# Edits to an antibody Fv directed at nitrogen regulatory protein P-II

The target was nitrogen regulatory protein P-II from Thiomicrorhabdus: MPVVTHDEKVIQIITSSSLESRLIDTFEKIGITGYTAFNVRGNGDSGIQDSHIDADTNILLMIVTNPESYVRLMEALNKYKRRGQHLMVFSMNTEVLS

The starting Fv, numbered sequentially along each chain, was: VH: DVQLQESGPGLVKPSQSLSLTCSVTGYAIDDFIAWNWIRQFPGNKLEWMGYIPDESLIRYNPSLKNRVSITRDTSKNQFFLKLNSVTAEDTARYYCTREISNITYWGQGTLVTVSA VL: DIVMTQSQKFMSTSVGDRVSITCKASQNIGNNVAWYQQKPGQSPKLLIYSASNRFTGVPDRFTGSGSGTDFTLTINNMKSEDLADYFCQQNNRVPLTFGAGTKLELK

Modelled complex:
């Protein structure tokens, strides 16, 4: 059977687990309902690392979404960065199996 | 619970500017939410004019050829539409809307007639 | 711009019928479609978002289906209060665009 795909954006966010619930609230406001979370360890990322105070861990949040929601999410994440939150954010175009 | 109400002049002369206010109650205007202006022409055609999630991300319909601006005043819990150089073709019912979680809430709409 | 095409401008129907209103997008938009109902003198009311999710308070006789380019709003057991204009709208990318509408009328 032929493979059918469609194009979307993948956004990956590496940050402290302490931001997870606030980020999820932002996703919901934008209309992003699906994400995958991973516990991760990083090396070389200056502001994102294991916490020594409250057992914070680093998380990776992965979101696949449409172009309009992508733009809104990227601007929201930029505001977090401008307000001093430590986030590594990157995105790529992807094909999703239909 | 949440209500949006459009207000402004119902009659505007050609070549002037159209200015409308959306007053929001039951929800504080904040970042990340799509606050839109949408108009409906005679004959029922709907046209999205633009939105403002915040001042750093404003999107306009290119069909309006830079005649449109959308702003907000969070201290008054209002957002605004300005449409310059209007003609009779801008006669429509104008709605403000809020989109949150893929759900859009509509105001009542206000009729604006452009006529000499 | 993404064009949303509702090929039926008018549909004559009877109470109790099953009615299907179609909408085609000019490109693949996934499930990024909403359906609205508009009665005379009223603002549009959301029925369906994300192609198939009923908005709160919408009767379960309204169902949305489709993905990609072809979308359908179905009304099972049509009631007289369902006589209205119906619009599809894409939210995949700006400018956000609407179909021209389909008007349901009684036979």

All structures and binding outcomes here are computed predictions, with no measured affinity behind them.

(1) In the heavy-chain E99Q variant, predicted recognition of the target was poorer than in the parent. Glu99 had only grazed target Lys29 and Arg72, yet the glutamine variant could not be placed reliably. A negative charge near these basic residues may have mattered even without close contact.

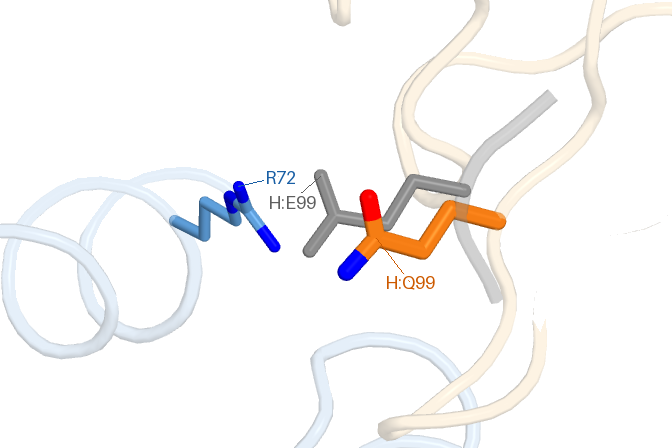
Heavy-chain E99Q near target Arg72, with the old side chain gray, the new one orange and target residues blue. Throughout, dashed lines are the polar contacts of just the one model drawn; a bond that most other predictions lack is treated as absent in the text.

(2) When light-chain N28R was applied, the modelled association weakened. Asn28 had rested against target His6, and no dependable pose emerged with arginine, which was perhaps too long or too positive for this spot.

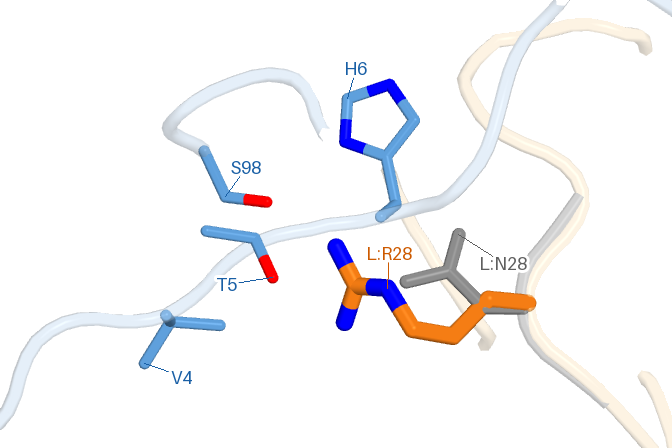
Light-chain N28R, overlaid on the parent's pose, with target His6 and Ser98.

(3) With heavy-chain S101A, the computed complex seemed more loosely bound. Ser101 had hydrogen-bonded to the backbone of target Glu28 and, through its own backbone, to that of Lys29. Alanine left the pose uncertain, possibly for want of the hydroxyl.

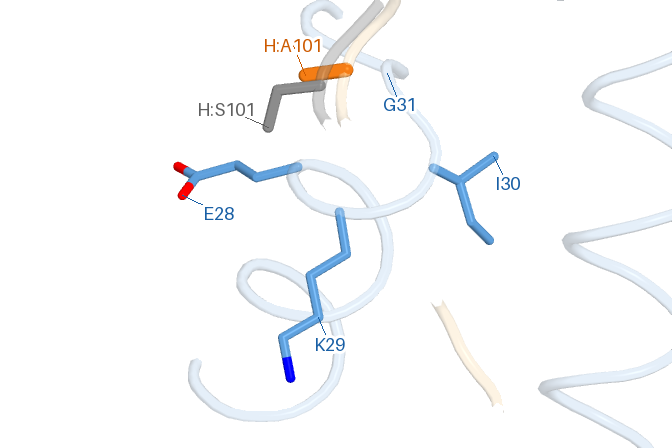
Heavy-chain S101A, overlaid on the parent's pose, with target Glu28 and Lys29.

(4) Heavy-chain Y27L was a setback for predicted binding. Tyr27 had merely brushed target Lys29, so its contacts did not explain why the leucine variant lacked a credible pose. The ring may have helped to shape the first heavy-chain loop.

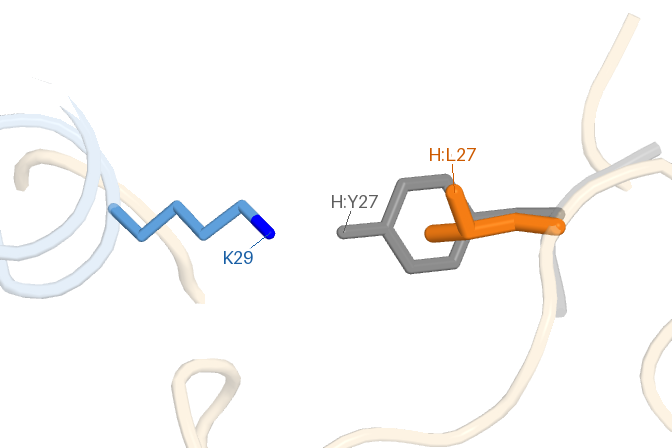
Heavy-chain Y27L, overlaid on the parent's pose, with target Lys29.

(5) The variant with heavy-chain I33V + light-chain N32R showed poorer predicted binding. Ile33 had packed against target Lys29, while Asn32 had lain against target Asn66 and hydrogen-bonded to it. The new arrangement was unresolved, and either the shorter valine or the bulkier arginine could have been responsible.

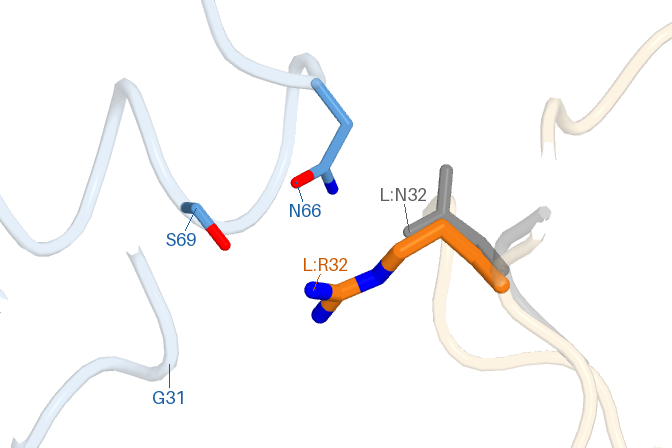
Light-chain N32R with target Gly31, Asn66 and Ser69.

(6) With light-chain L96F applied, binding was predicted to be enhanced. Leu96 had made no lasting contact, whereas phenylalanine packed against target Glu68, as light-chain Val94 now did too. The larger ring probably filled space beside the glutamate's aliphatic stem. An unfavorable approach between heavy-chain Arg72 and target Lys79 also disappeared. This candidate became the parent.

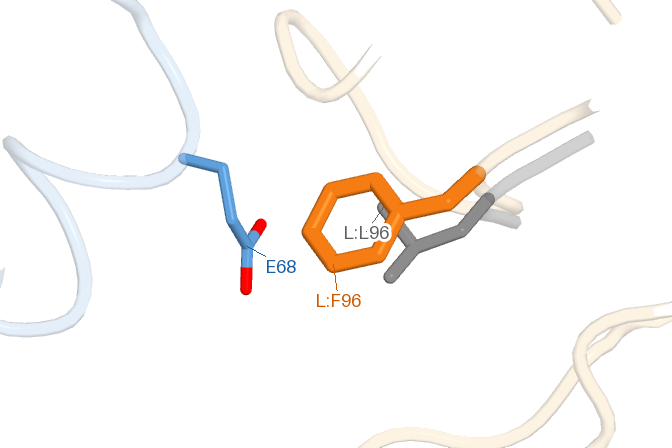
Light-chain L96F with target Glu68.

(7) In the heavy-chain A34G + S101A variant, predicted recognition was about equal to that of the parent, which was retained. Position 34 stayed marginal to target Arg72. Ala101 kept the backbone bond to target Lys29 but lost serine's contacts with Glu28. Heavy-chain Glu99 gained a salt bridge to target Arg72, while heavy-chain Asp31 lost one to Arg83. Gains may have offset losses, but with a new parent and a second edit, the source of this tolerance for alanine was unclear.

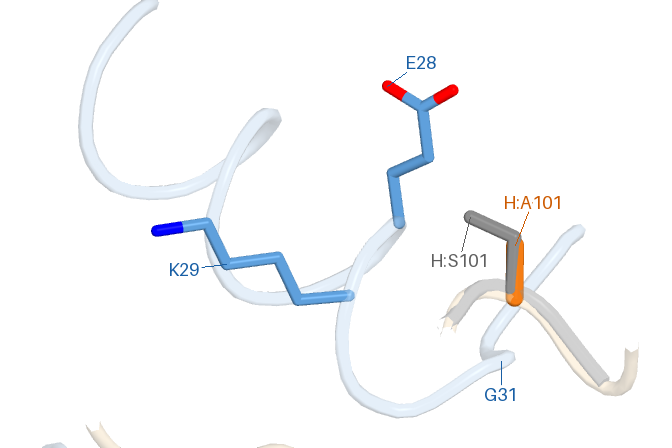
Heavy-chain S101A with target Glu28, Lys29 and Gly31.

(8) When heavy-chain Y51G was applied, the modelled association weakened sharply. Tyr51 had hydrogen-bonded to target Glu68 and packed against both Glu68 and Arg72. Glycine, offering neither hydroxyl nor ring, gave no trustworthy pose.

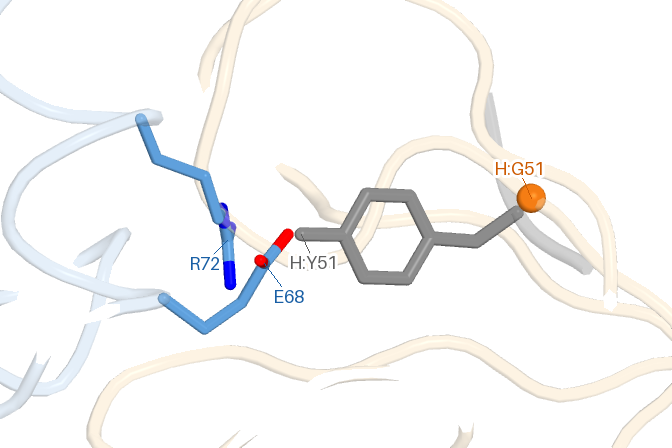
Heavy-chain Y51G, overlaid on the parent's pose, with target Glu68 and Arg72.

(9) With heavy-chain S56R + R59Y, the computed complex seemed far more loosely bound. Ser56 had hydrogen-bonded to target Glu75, and Arg59 had formed a salt bridge with target Glu68. The variant's placement was uncertain. Tyrosine could not preserve the ion pair, and arginine at 56 may have met repulsion from target Lys79, but the effects were not separated.

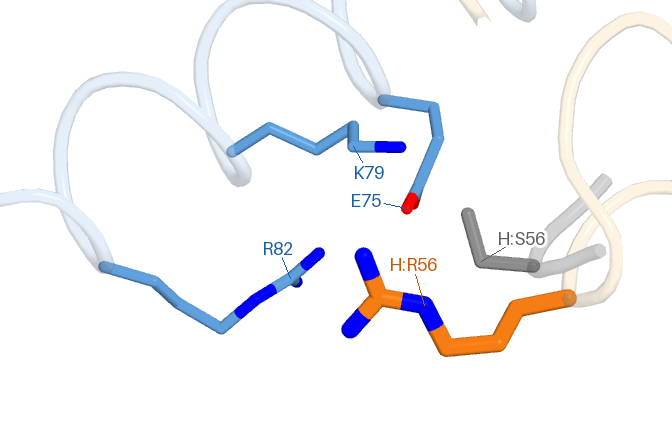
Heavy-chain S56R, overlaid on the parent's pose, with target Glu75, Lys79 and Arg82.

(10) Heavy-chain I33V, now alone, was a major setback for predicted binding. Ile33 had lain against target Lys29, and valine yielded no convincing pose. The loss of a single methylene group apparently mattered, suggesting a close fit along the lysine's hydrocarbon chain.

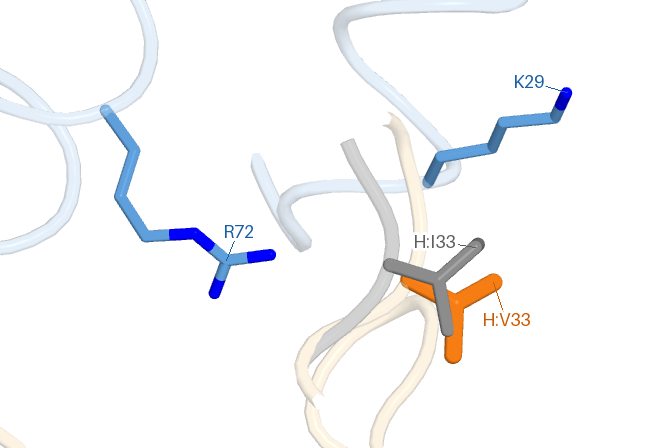
Heavy-chain I33V, overlaid on the parent's pose, with target Lys29 and Arg72.

(11) The heavy-chain Y27F + D54F variant showed much poorer predicted binding. Tyr27 had been peripheral, but Asp54 had packed and formed a salt bridge with target Lys79, despite sitting near the like-charged Glu75. No reliable pose remained. Losing that bridge was a plausible cause, although the missing Tyr27 hydroxyl could also have contributed.

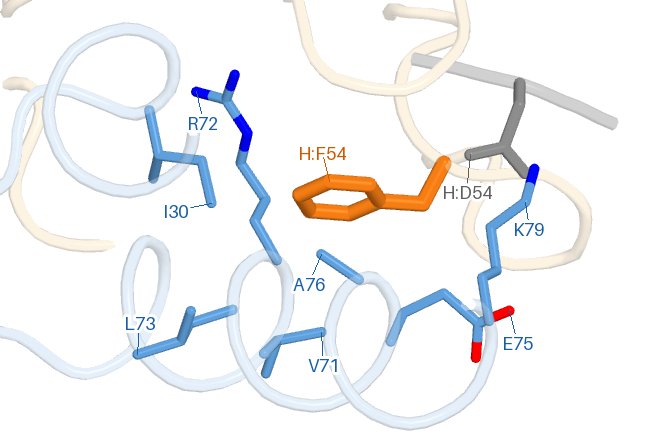
Heavy-chain D54F, overlaid on the parent's pose, with target residues including Glu75 and Lys79.

(12) With heavy-chain F32W + L57G applied, predicted binding was greatly reduced. Phe32 had packed against target Thr26 and Ala76, with a backbone hydrogen bond to Arg72, while Leu57 had covered target Val71, Arg72 and Glu75. The variant could not be positioned with confidence, perhaps through crowding by tryptophan, loss of leucine's nonpolar surface, or both.

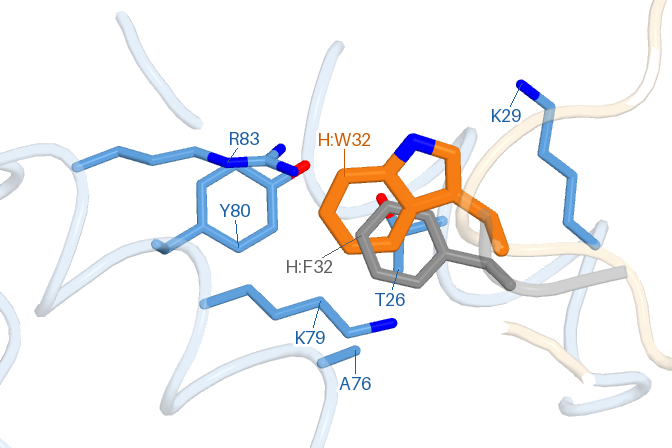
Heavy-chain F32W with target residues including Thr26, Ala76 and Lys79.

(13) In the variant with heavy-chain D31E + light-chain N32D, predicted recognition improved over the parent. Asp31 had paired with target Lys79 and Arg83, whereas the longer Glu31 paired with Lys29, which heavy-chain Asp30 released. Light-chain Asp32 preserved asparagine's contacts with target Asn66. Heavy-chain Phe32 gave up target Thr26 and its bond to Arg72 to pack against Glu75 and Lys79. This reseating may have helped, though neither edit could be credited alone. Both were carried forward.

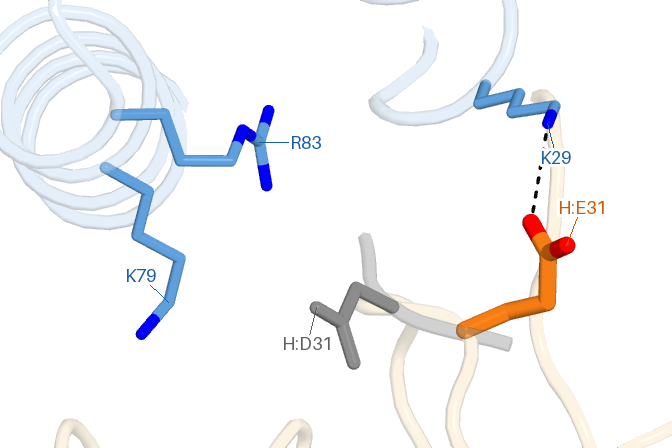
Heavy-chain D31E with target Lys29, Lys79 and Arg83.

(14) When heavy-chain Y51W was applied, the modelled association became much weaker. Tyr51 had still held target Glu68 and Arg72, and tryptophan produced no dependable pose. Since glycine had also fared badly, the site seemed to favor tyrosine's particular size and hydroxyl.

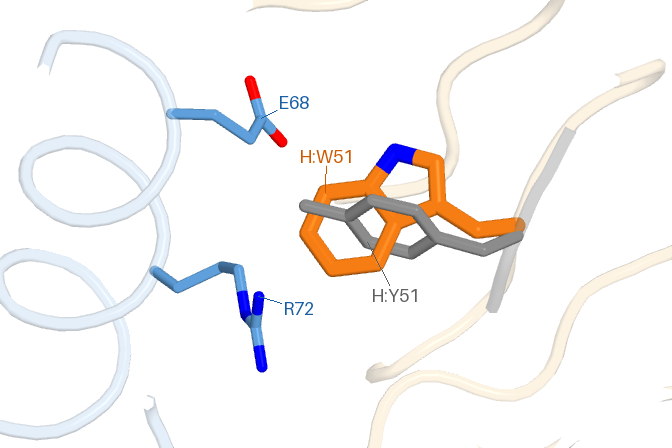
Heavy-chain Y51W, overlaid on the parent's pose, with target Glu68 and Arg72.

(15) With heavy-chain S101K, the computed complex seemed less tightly bound. Lysine retained the backbone bond to target Lys29 and lay against Glu28, but formed no salt bridge and lost serine's hydrogen bond to the Glu28 backbone. The added packing apparently did not compensate.

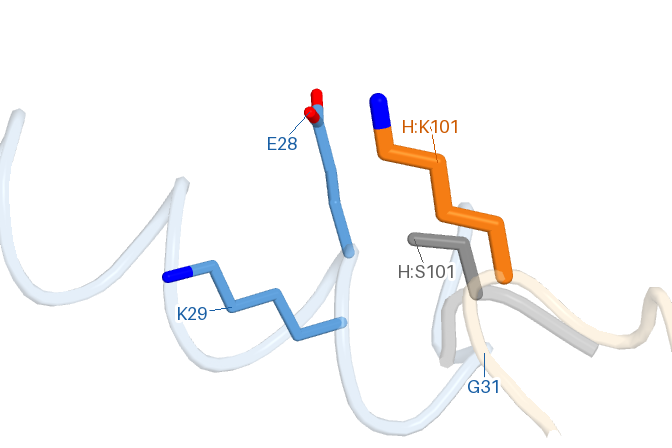
Heavy-chain S101K with target Glu28, Lys29 and Gly31.

(16) Heavy-chain F32Y + S56A was a large setback for predicted binding. Phe32 had nestled among target Glu75, Ala76 and Lys79, and Ser56 had hydrogen-bonded to Glu75 and Lys79. The pose became uncertain. Adding a hydroxyl to a packed ring and removing one from a polar contact could each have been costly.

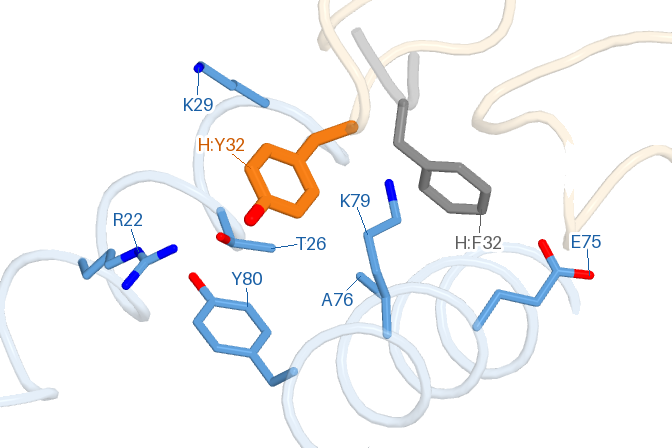
Heavy-chain F32Y with target residues including Glu75, Ala76 and Lys79.

(17) The heavy-chain S101D variant showed far poorer predicted binding, and no credible pose. Aspartate cannot ordinarily donate a hydrogen bond as serine had to the backbone of target Glu28, and its charge was probably unwelcome beside that carbonyl and acidic side chain.

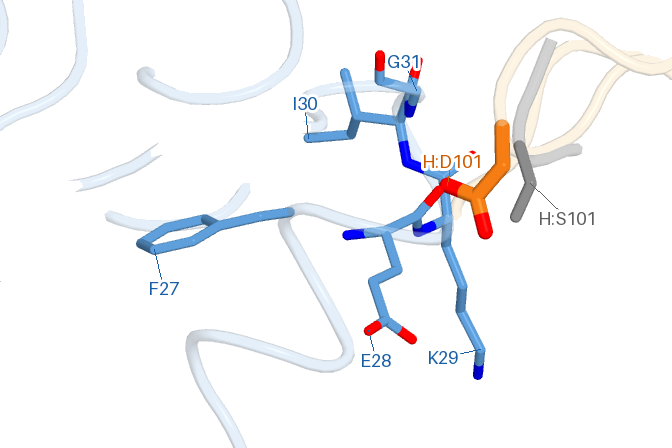
Heavy-chain S101D, overlaid on the parent's pose, with target Glu28, Lys29 and neighboring residues.

(18) With heavy-chain P53F applied, binding was expected to be enhanced. Pro53 had made no persistent contact, whereas phenylalanine packed against target Arg72, taking over from heavy-chain Tyr51 and Leu57. An aromatic face suits arginine's long, flat-ended side chain, which probably contributed. Heavy-chain Glu99 also gained a salt bridge to that arginine, and heavy-chain Phe32 and Arg59 reached target Ile30 and Val71, respectively. The edit was kept.

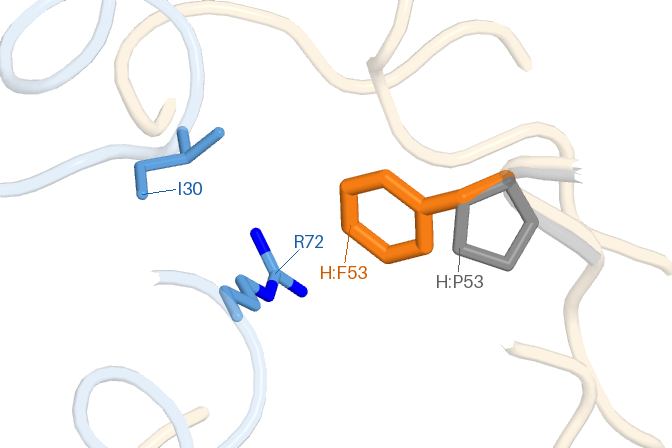
Heavy-chain P53F with target Ile30 and Arg72.

The best design overall combined heavy-chain D31E + P53F with light-chain N32D + L96F. It had a confidently modelled interface and was predicted to bind far better than the starting Fv. Its sequence was: VH: DVQLQESGPGLVKPSQSLSLTCSVTGYAIDEFIAWNWIRQFPGNKLEWMGYIFDESLIRYNPSLKNRVSITRDTSKNQFFLKLNSVTAEDTARYYCTREISNITYWGQGTLVTVSA VL: DIVMTQSQKFMSTSVGDRVSITCKASQNIGNDVAWYQQKPGQSPKLLIYSASNRFTGVPDRFTGSGSGTDFTLTINNMKSEDLADYFCQQNNRVPFTFGAGTKLELK

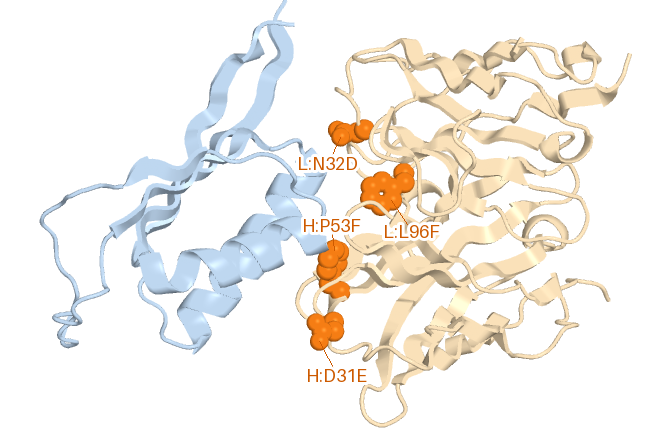
The final complex, with the target pale blue, the binder pale orange and side chains differing from the start shown as orange spheres.

Taken together, the predictions favored aromatic packing and complementary charges along the target helix running from Glu68 to Lys79. Target Glu68 was best met by light-chain Phe96 and heavy-chain Tyr51 and Arg59, and target Arg72 by a ring at heavy-chain 53 and an acid at 99. Around target Glu75 to Lys79, the favored design retained heavy-chain Phe32, Asp54, Ser56 and Leu57, although these were only changed in paired edits.

At target Glu28 and Lys29, the predictions favored isoleucine at heavy-chain 33 and a small hydrogen-bond donor at 101. Glutamate at heavy-chain 31 and aspartate at light-chain 32, facing target Lys29 and Asn66, were supported only as a pair. The predictions argued against replacing heavy-chain Tyr51, shortening Ile33, neutralizing Glu99, putting leucine at 27 or a charge at 101, and against arginine at light-chain 28. Added bulk helped most clearly where the original residue had made no stable contact with the target.